# Shaping a minibinder for a lipocalin-like protein

The target is a lipocalin-like domain-containing protein from Rhizobium, possibly a single domain of it. Its binding site spans strands, loops and helical segments, mixing aromatic and aliphatic side chains with polar groups.

Target sequence: MHAKDLVGIWIIESFHMEDCATGRRTQPWGERPSGAVTFNPEGRMFALITPDGRSDPKTEADEAVAFRSMLAYSGQYRVEPPNRLVTTVDIAWFEPWVGSEQVRYCNLSGDSLTLTSAPLNMPQQNALMFAVVTWRREVASQCD

Starting binder, 86 residues: GIERSLAELRRLVDEYEAAPPEDRREVFHRILEEIRRYNDLAAALDARVGPDDVAGQRELEEALAAFSAIGRKLERLTGVWWAVFF

The binder meets this site with its second and third helices and its C-terminal loop. All structures and binding effects here are inferred by computation rather than observed. Each mutant is built from, and compared with, the working design, the best so far. Changes are always in the binder, and target residues are labelled as such.

## 1. S68T+F86W

S68 touches target P123 and hydrogen-bonds to target N126, while F86 rests on target F15 and bonds through its backbone to target R104. Is there room to enlarge both?

Prediction: The pair is tolerated, without gain, and is not kept. T68 retains serine's contacts, probably because it retains a hydroxyl. W86 keeps the backbone bond and now lies against target L71, R104, L120, A131 and V133.

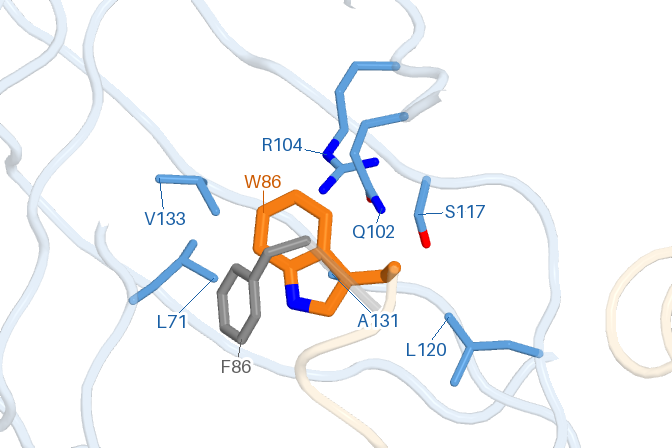
F86W, old side chain gray and new orange, is shown with target residues in blue, including L71, R104 and L120. Each close-up shows one of several predicted models, with close polar atoms joined by dashes; the description keeps to bonds found in a majority of the models.

## 2. R36K+V80I

R36 hydrogen-bonds to the backbone of target E101, and loop residue V80 touches target F67 and F94. What do two conservative changes do?

Prediction: They are neutral, and the working design stands. Lysine donates the same hydrogen bond, while isoleucine keeps both aromatic partners and adds target R68.

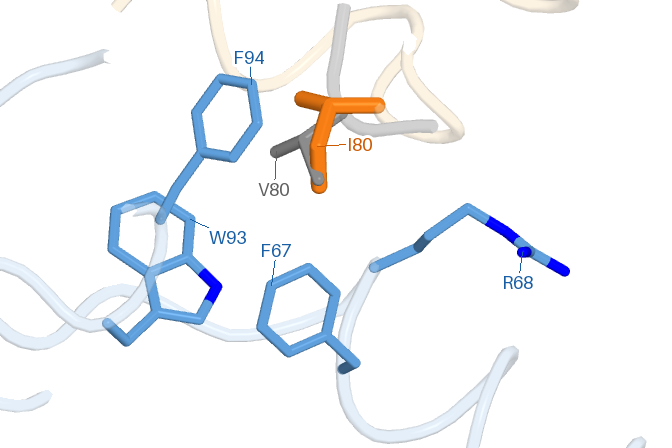
V80I appears beside target F67, R68, W93 and F94.

## 3. V80Y+A83F

V80 lies against target F67 and F94, whereas A83 has no lasting partner. What if both become aromatic?

Prediction: The mutant is advantageous and becomes the working design. F83 reaches target W29 and L71, while Y80 keeps only target F94. Covering more hydrophobic surface may explain the gain, though neither change is tested alone.

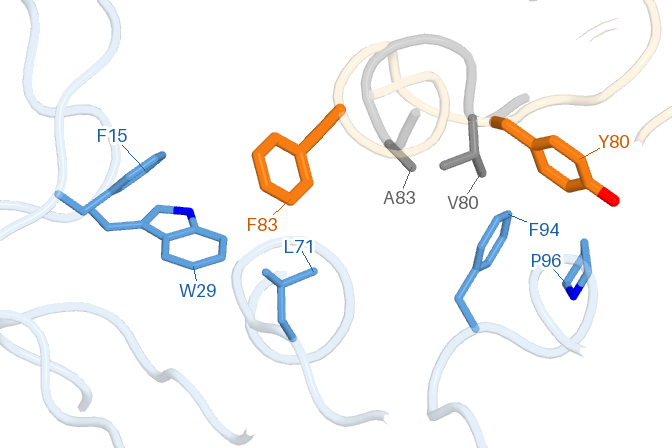
V80Y+A83F is shown near target W29, L71 and F94, with the old binder overlaid on the new pose.

## 4. K73R+V84I

K73, in helix 3, makes no persistent target contact. V84 touches target F94 and bonds through its backbone to target W97. Do close relatives behave differently here?

Prediction: The changes are tolerated but not adopted. Neither new residue holds a contact. Gains elsewhere, between binder R25 and target E95 and between binder S68 and target P123, may compensate.

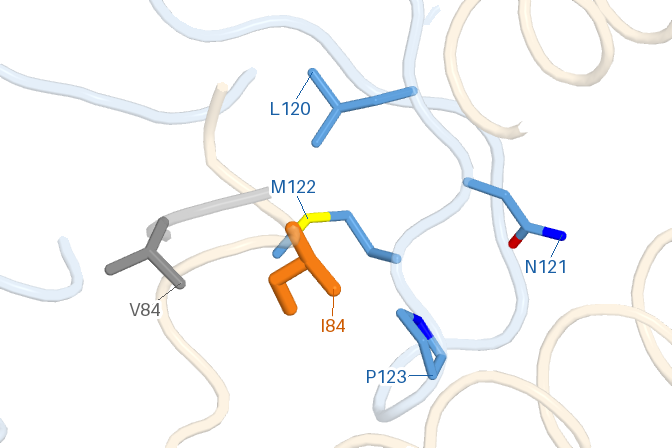
V84I is drawn with target L120 through P123, the old binder superimposed on the new pose.

## 5. R25V+L64F

R25 forms a salt bridge with target E95, and L64 nestles among target N121, N126 and L128. How do valine and phenylalanine fare?

Prediction: This combination is damaging and is dropped. V25 loses touch with the target, while F64 keeps leucine's partners. The missing charge pair is the likelier cause.

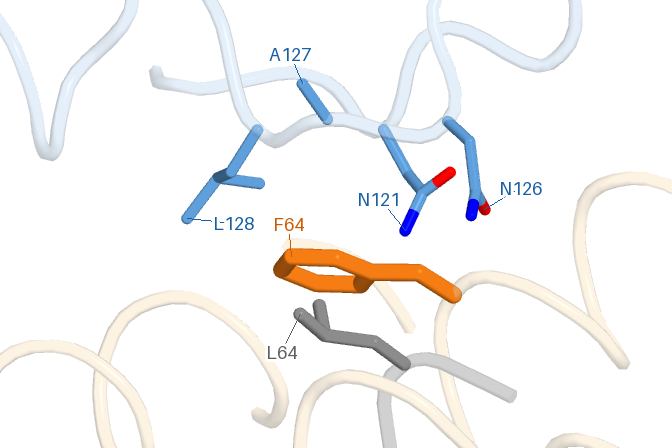
L64F sits beside target N121, N126 and L128.

## 6. R36F+F83Y

R36 bonds to the backbone of target E101, and F83 contacts target W29 and L71. What follows from making the first nonpolar and the second more polar?

Prediction: The effect is damaging, so neither change stays. F36 cannot donate a side-chain hydrogen bond and only grazes target E101. Y83 trades its hydrophobic partners for target R68, perhaps because its hydroxyl resists burial. Either loss could matter.

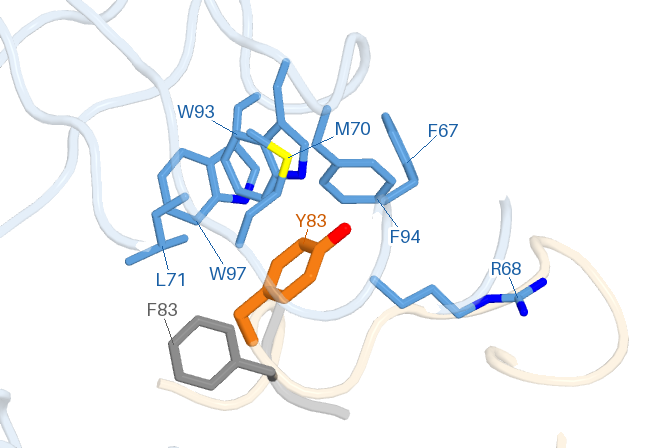
F83Y is shown with target residues including R68, L71 and W93.

## 7. F28H+D40L

F28 rests on target P96, while D40, further along helix 2, has no regular partner. Can histidine and leucine take their places?

Prediction: The mutant is damaging and is set aside. H28 still meets target P96, but neighbouring binder H29 loses its bond to that proline's backbone. A smaller, more polar ring may support this region less well.

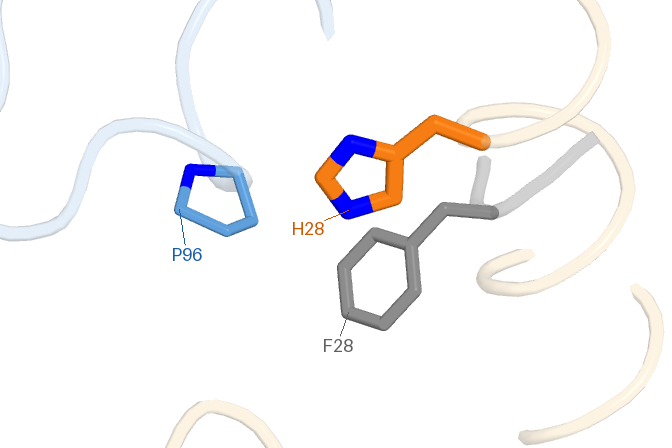
F28H appears next to target P96.

## 8. L32V+A42K

L32 just brushes target S100, and A42 sits against target L128. What happens when one shrinks and the other becomes long and charged?

Prediction: Together they are damaging, and the working design stands. The binder shifts, leaving V32 without a partner and K42 only skimming target N121. Binder R36 and Y38 lose their hydrogen bonds to target E101 and N121, respectively. Lysine plausibly fits poorly against the target's leucine.

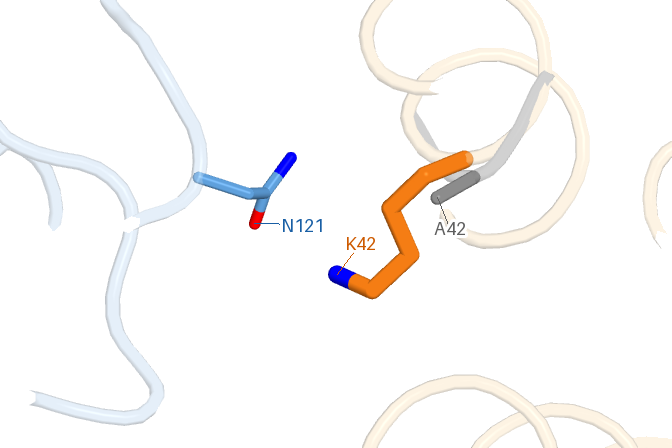
A42K is shown near target N121, with the old binder overlaid on the new pose.

## 9. H29N+N39W

H29 hydrogen-bonds to the backbone of target P96 and V98. N39 bonds to the backbone of target N121 and touches target P119 and L120. Are these polar residues replaceable?

Prediction: The pair is severely damaging and is discarded. No reliable bound arrangement emerges, so new contacts cannot be read. Asparagine may lack histidine's reach, or tryptophan may crowd the target backbone.

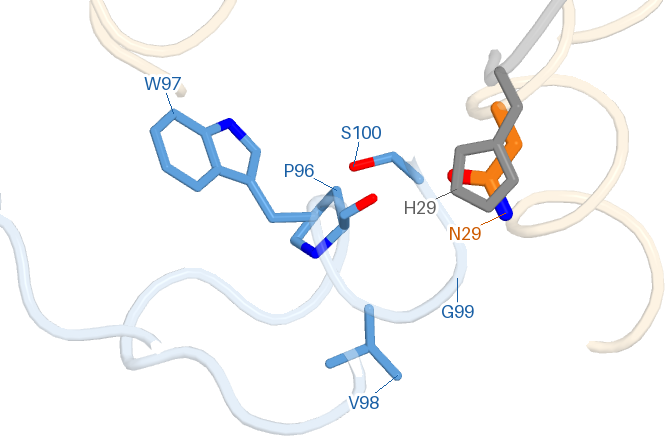
H29N is drawn with target P96 through S100.

## 10. L64H+S68V

On helix 3, L64 contacts target N121, N126 and L128, and S68 touches target P123. What if the first gains polarity and the second loses it?

Prediction: This is strongly damaging, and both changes are dropped. The binder cannot be placed with confidence. Valine resembles the tolerated threonine but lacks its hydroxyl, which suggests that group matters, although H64 may share the blame.

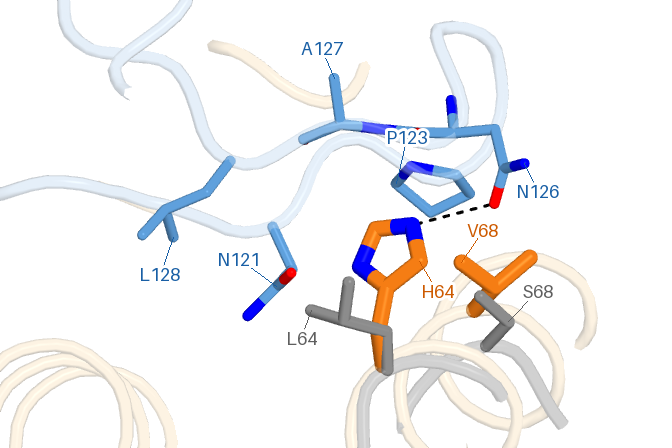
L64H+S68V appears with target N121, P123, N126 and L128.

## 11. N39M+A42F

N39 touches target P119 and L120 and bonds to the backbone of target N121, while A42 meets target L128. Do larger hydrophobic residues suit this patch?

Prediction: They are damaging and are not retained. Both keep their packing partners, but methionine cannot reproduce the amide's hydrogen bond, and binder A43 leaves target P119. New contacts elsewhere apparently fail to make up the difference.

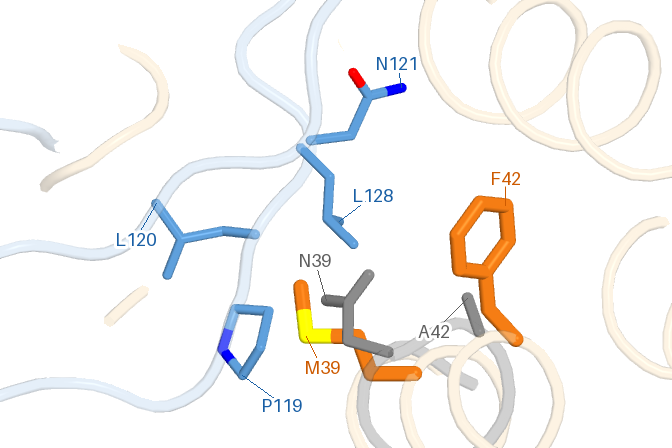
N39M+A42F is shown against target P119, L120, N121 and L128.

## 12. A43I+F85Y

A43 lies against target P119, and F85 has only a glancing contact with target L120. What does extra bulk do?

Prediction: The result is damaging, leaving the working design unchanged. Y85 reaches target W97. I43 keeps target P119, but binder N39 loses it, so the branched side chain may be displacing its neighbour.

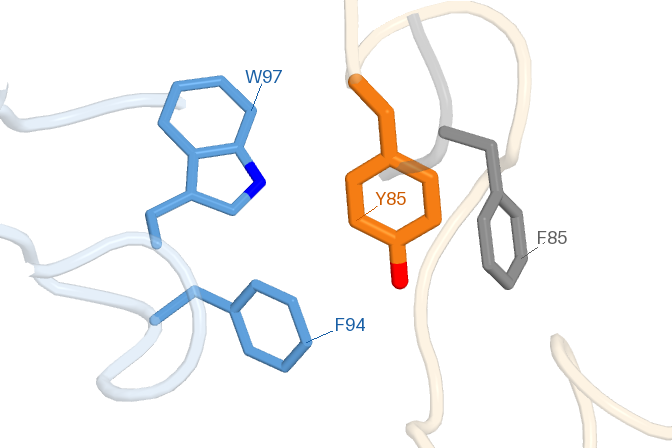
F85Y appears beside target F94 and W97.

## 13. W81P+W82L

W81 has no stable target contact, while W82 touches target M17 and M122. How does the loop respond to losing both tryptophans?

Prediction: The mutant is strongly advantageous and becomes the working design. P81 has no lasting partner either, and L82 meets target P123. Binder R72 and E75 also gain contacts with target P123, and binder F83 reaches target M122. Proline may restrain the loop while the smaller leucine lets it settle, but their contributions cannot be separated.

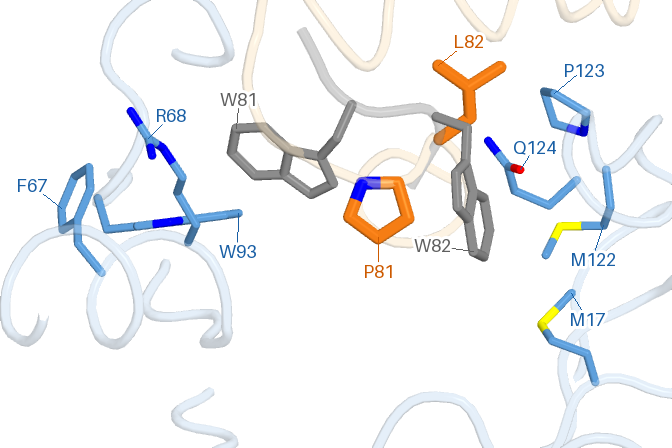
W81P+W82L is drawn with target residues including M17, M122 and P123.

## 14. L77A+Y80I

L77 has no consistent target partner. Y80 now touches target F67, R68, W93 and F94, hydrogen-bonding to target W93 and the backbone of target F67. What comes of trimming both?

Prediction: The pair is advantageous and is carried forward. I80 keeps all four partners without the hydrogen bonds, suggesting that nonpolar packing suffices here. Binder V84 gains a backbone bond to target Q102. The contacts do not reveal what A77 contributes.

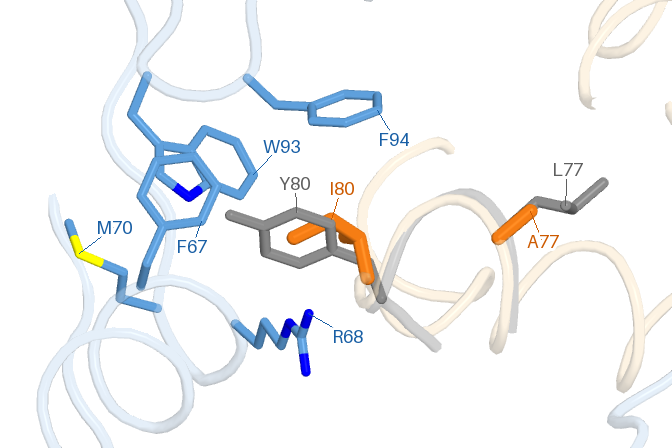
L77A+Y80I is shown with target F67, R68, W93 and F94.

## 15. F28V+S68L

F28 now lies among target F94, P96 and W97, and S68 hydrogen-bonds to target N121 and N126. Can aliphatic side chains serve instead?

Prediction: The changes are severely damaging and are rejected. The binder moves, V28 keeps only target P96, and L68 holds no contact. Binder Y38 also loses target N121. Both the lost ring and the lost hydroxyl may contribute.

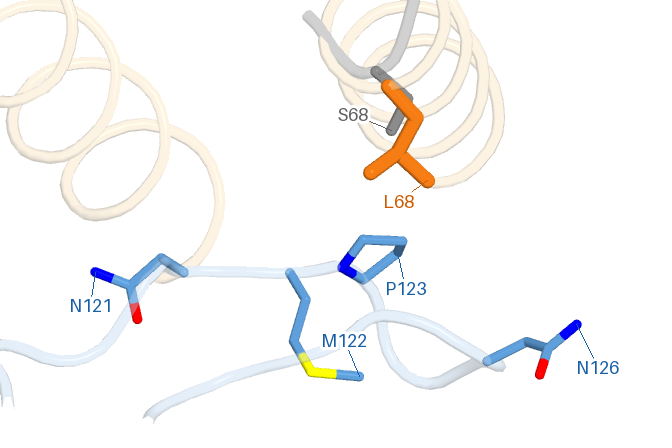
S68L appears near target N121, M122, P123 and N126.

## 16. S68F+V84I

S68 bonds to target N121 and N126. V84 touches target W29, L71 and W93 and bonds through its backbone to target Q102. What if both grow?

Prediction: This mutant is strongly damaging and is not kept. F68 touches target P123 and N126 without hydrogen bonding, and binder L64 and A65 lose their backbone bonds to the target's two asparagines. I84 exchanges target L71 for target W97 and loses its bond. Since V84I is tolerated in an earlier loop, S68F is the likelier cause.

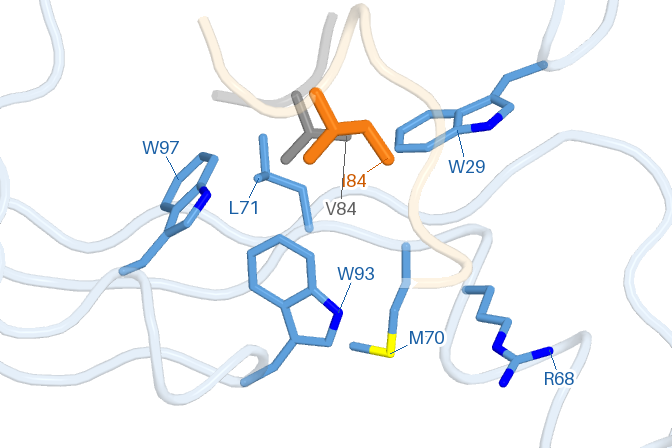
V84I is drawn with target residues including W29, L71, W93 and W97.

## What the target wants

The best design overall is mutant 14, which carries L77A+V80I+W81P+W82L+A83F and is predicted to be far better than the start.

Its sequence: GIERSLAELRRLVDEYEAAPPEDRREVFHRILEEIRRYNDLAAALDARVGPDDVAGQRELEEALAAFSAIGRKLERATGIPLFVFF

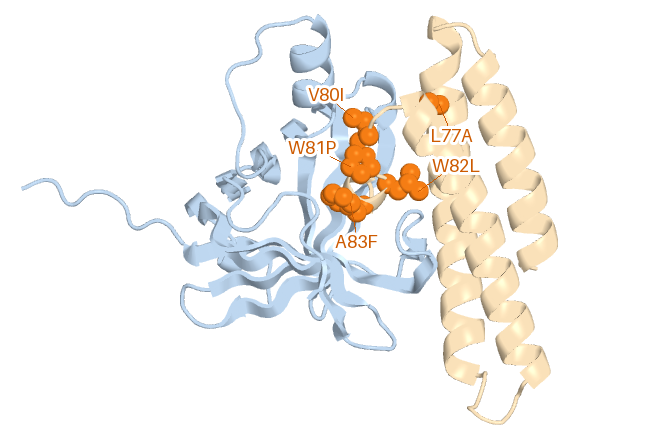
The whole final complex shows the target in pale blue and the binder in pale orange, with side chains that differ from the start as orange spheres.

Because the changes come in pairs, preferences at single positions remain inferences. Along the binder's helices, the predictions favor preserving polar anchors: R25 for target E95, H29 and N39 for the target backbone, arginine or lysine at 36, and a small hydroxyl-bearing residue at 68 near target N121 and N126. They also favor phenylalanine at 28, leucine at 64, and alanines at 42 and 43.

In the binder's loop, they favor proline at 81 with leucine at 82, isoleucine at 80 against target F67, W93 and F94, and phenylalanine at 83 against target W29 and M122. They argue against tryptophans at both 81 and 82, added bulk at 42 or 43, and hydrophobic replacements for the helices' polar anchors.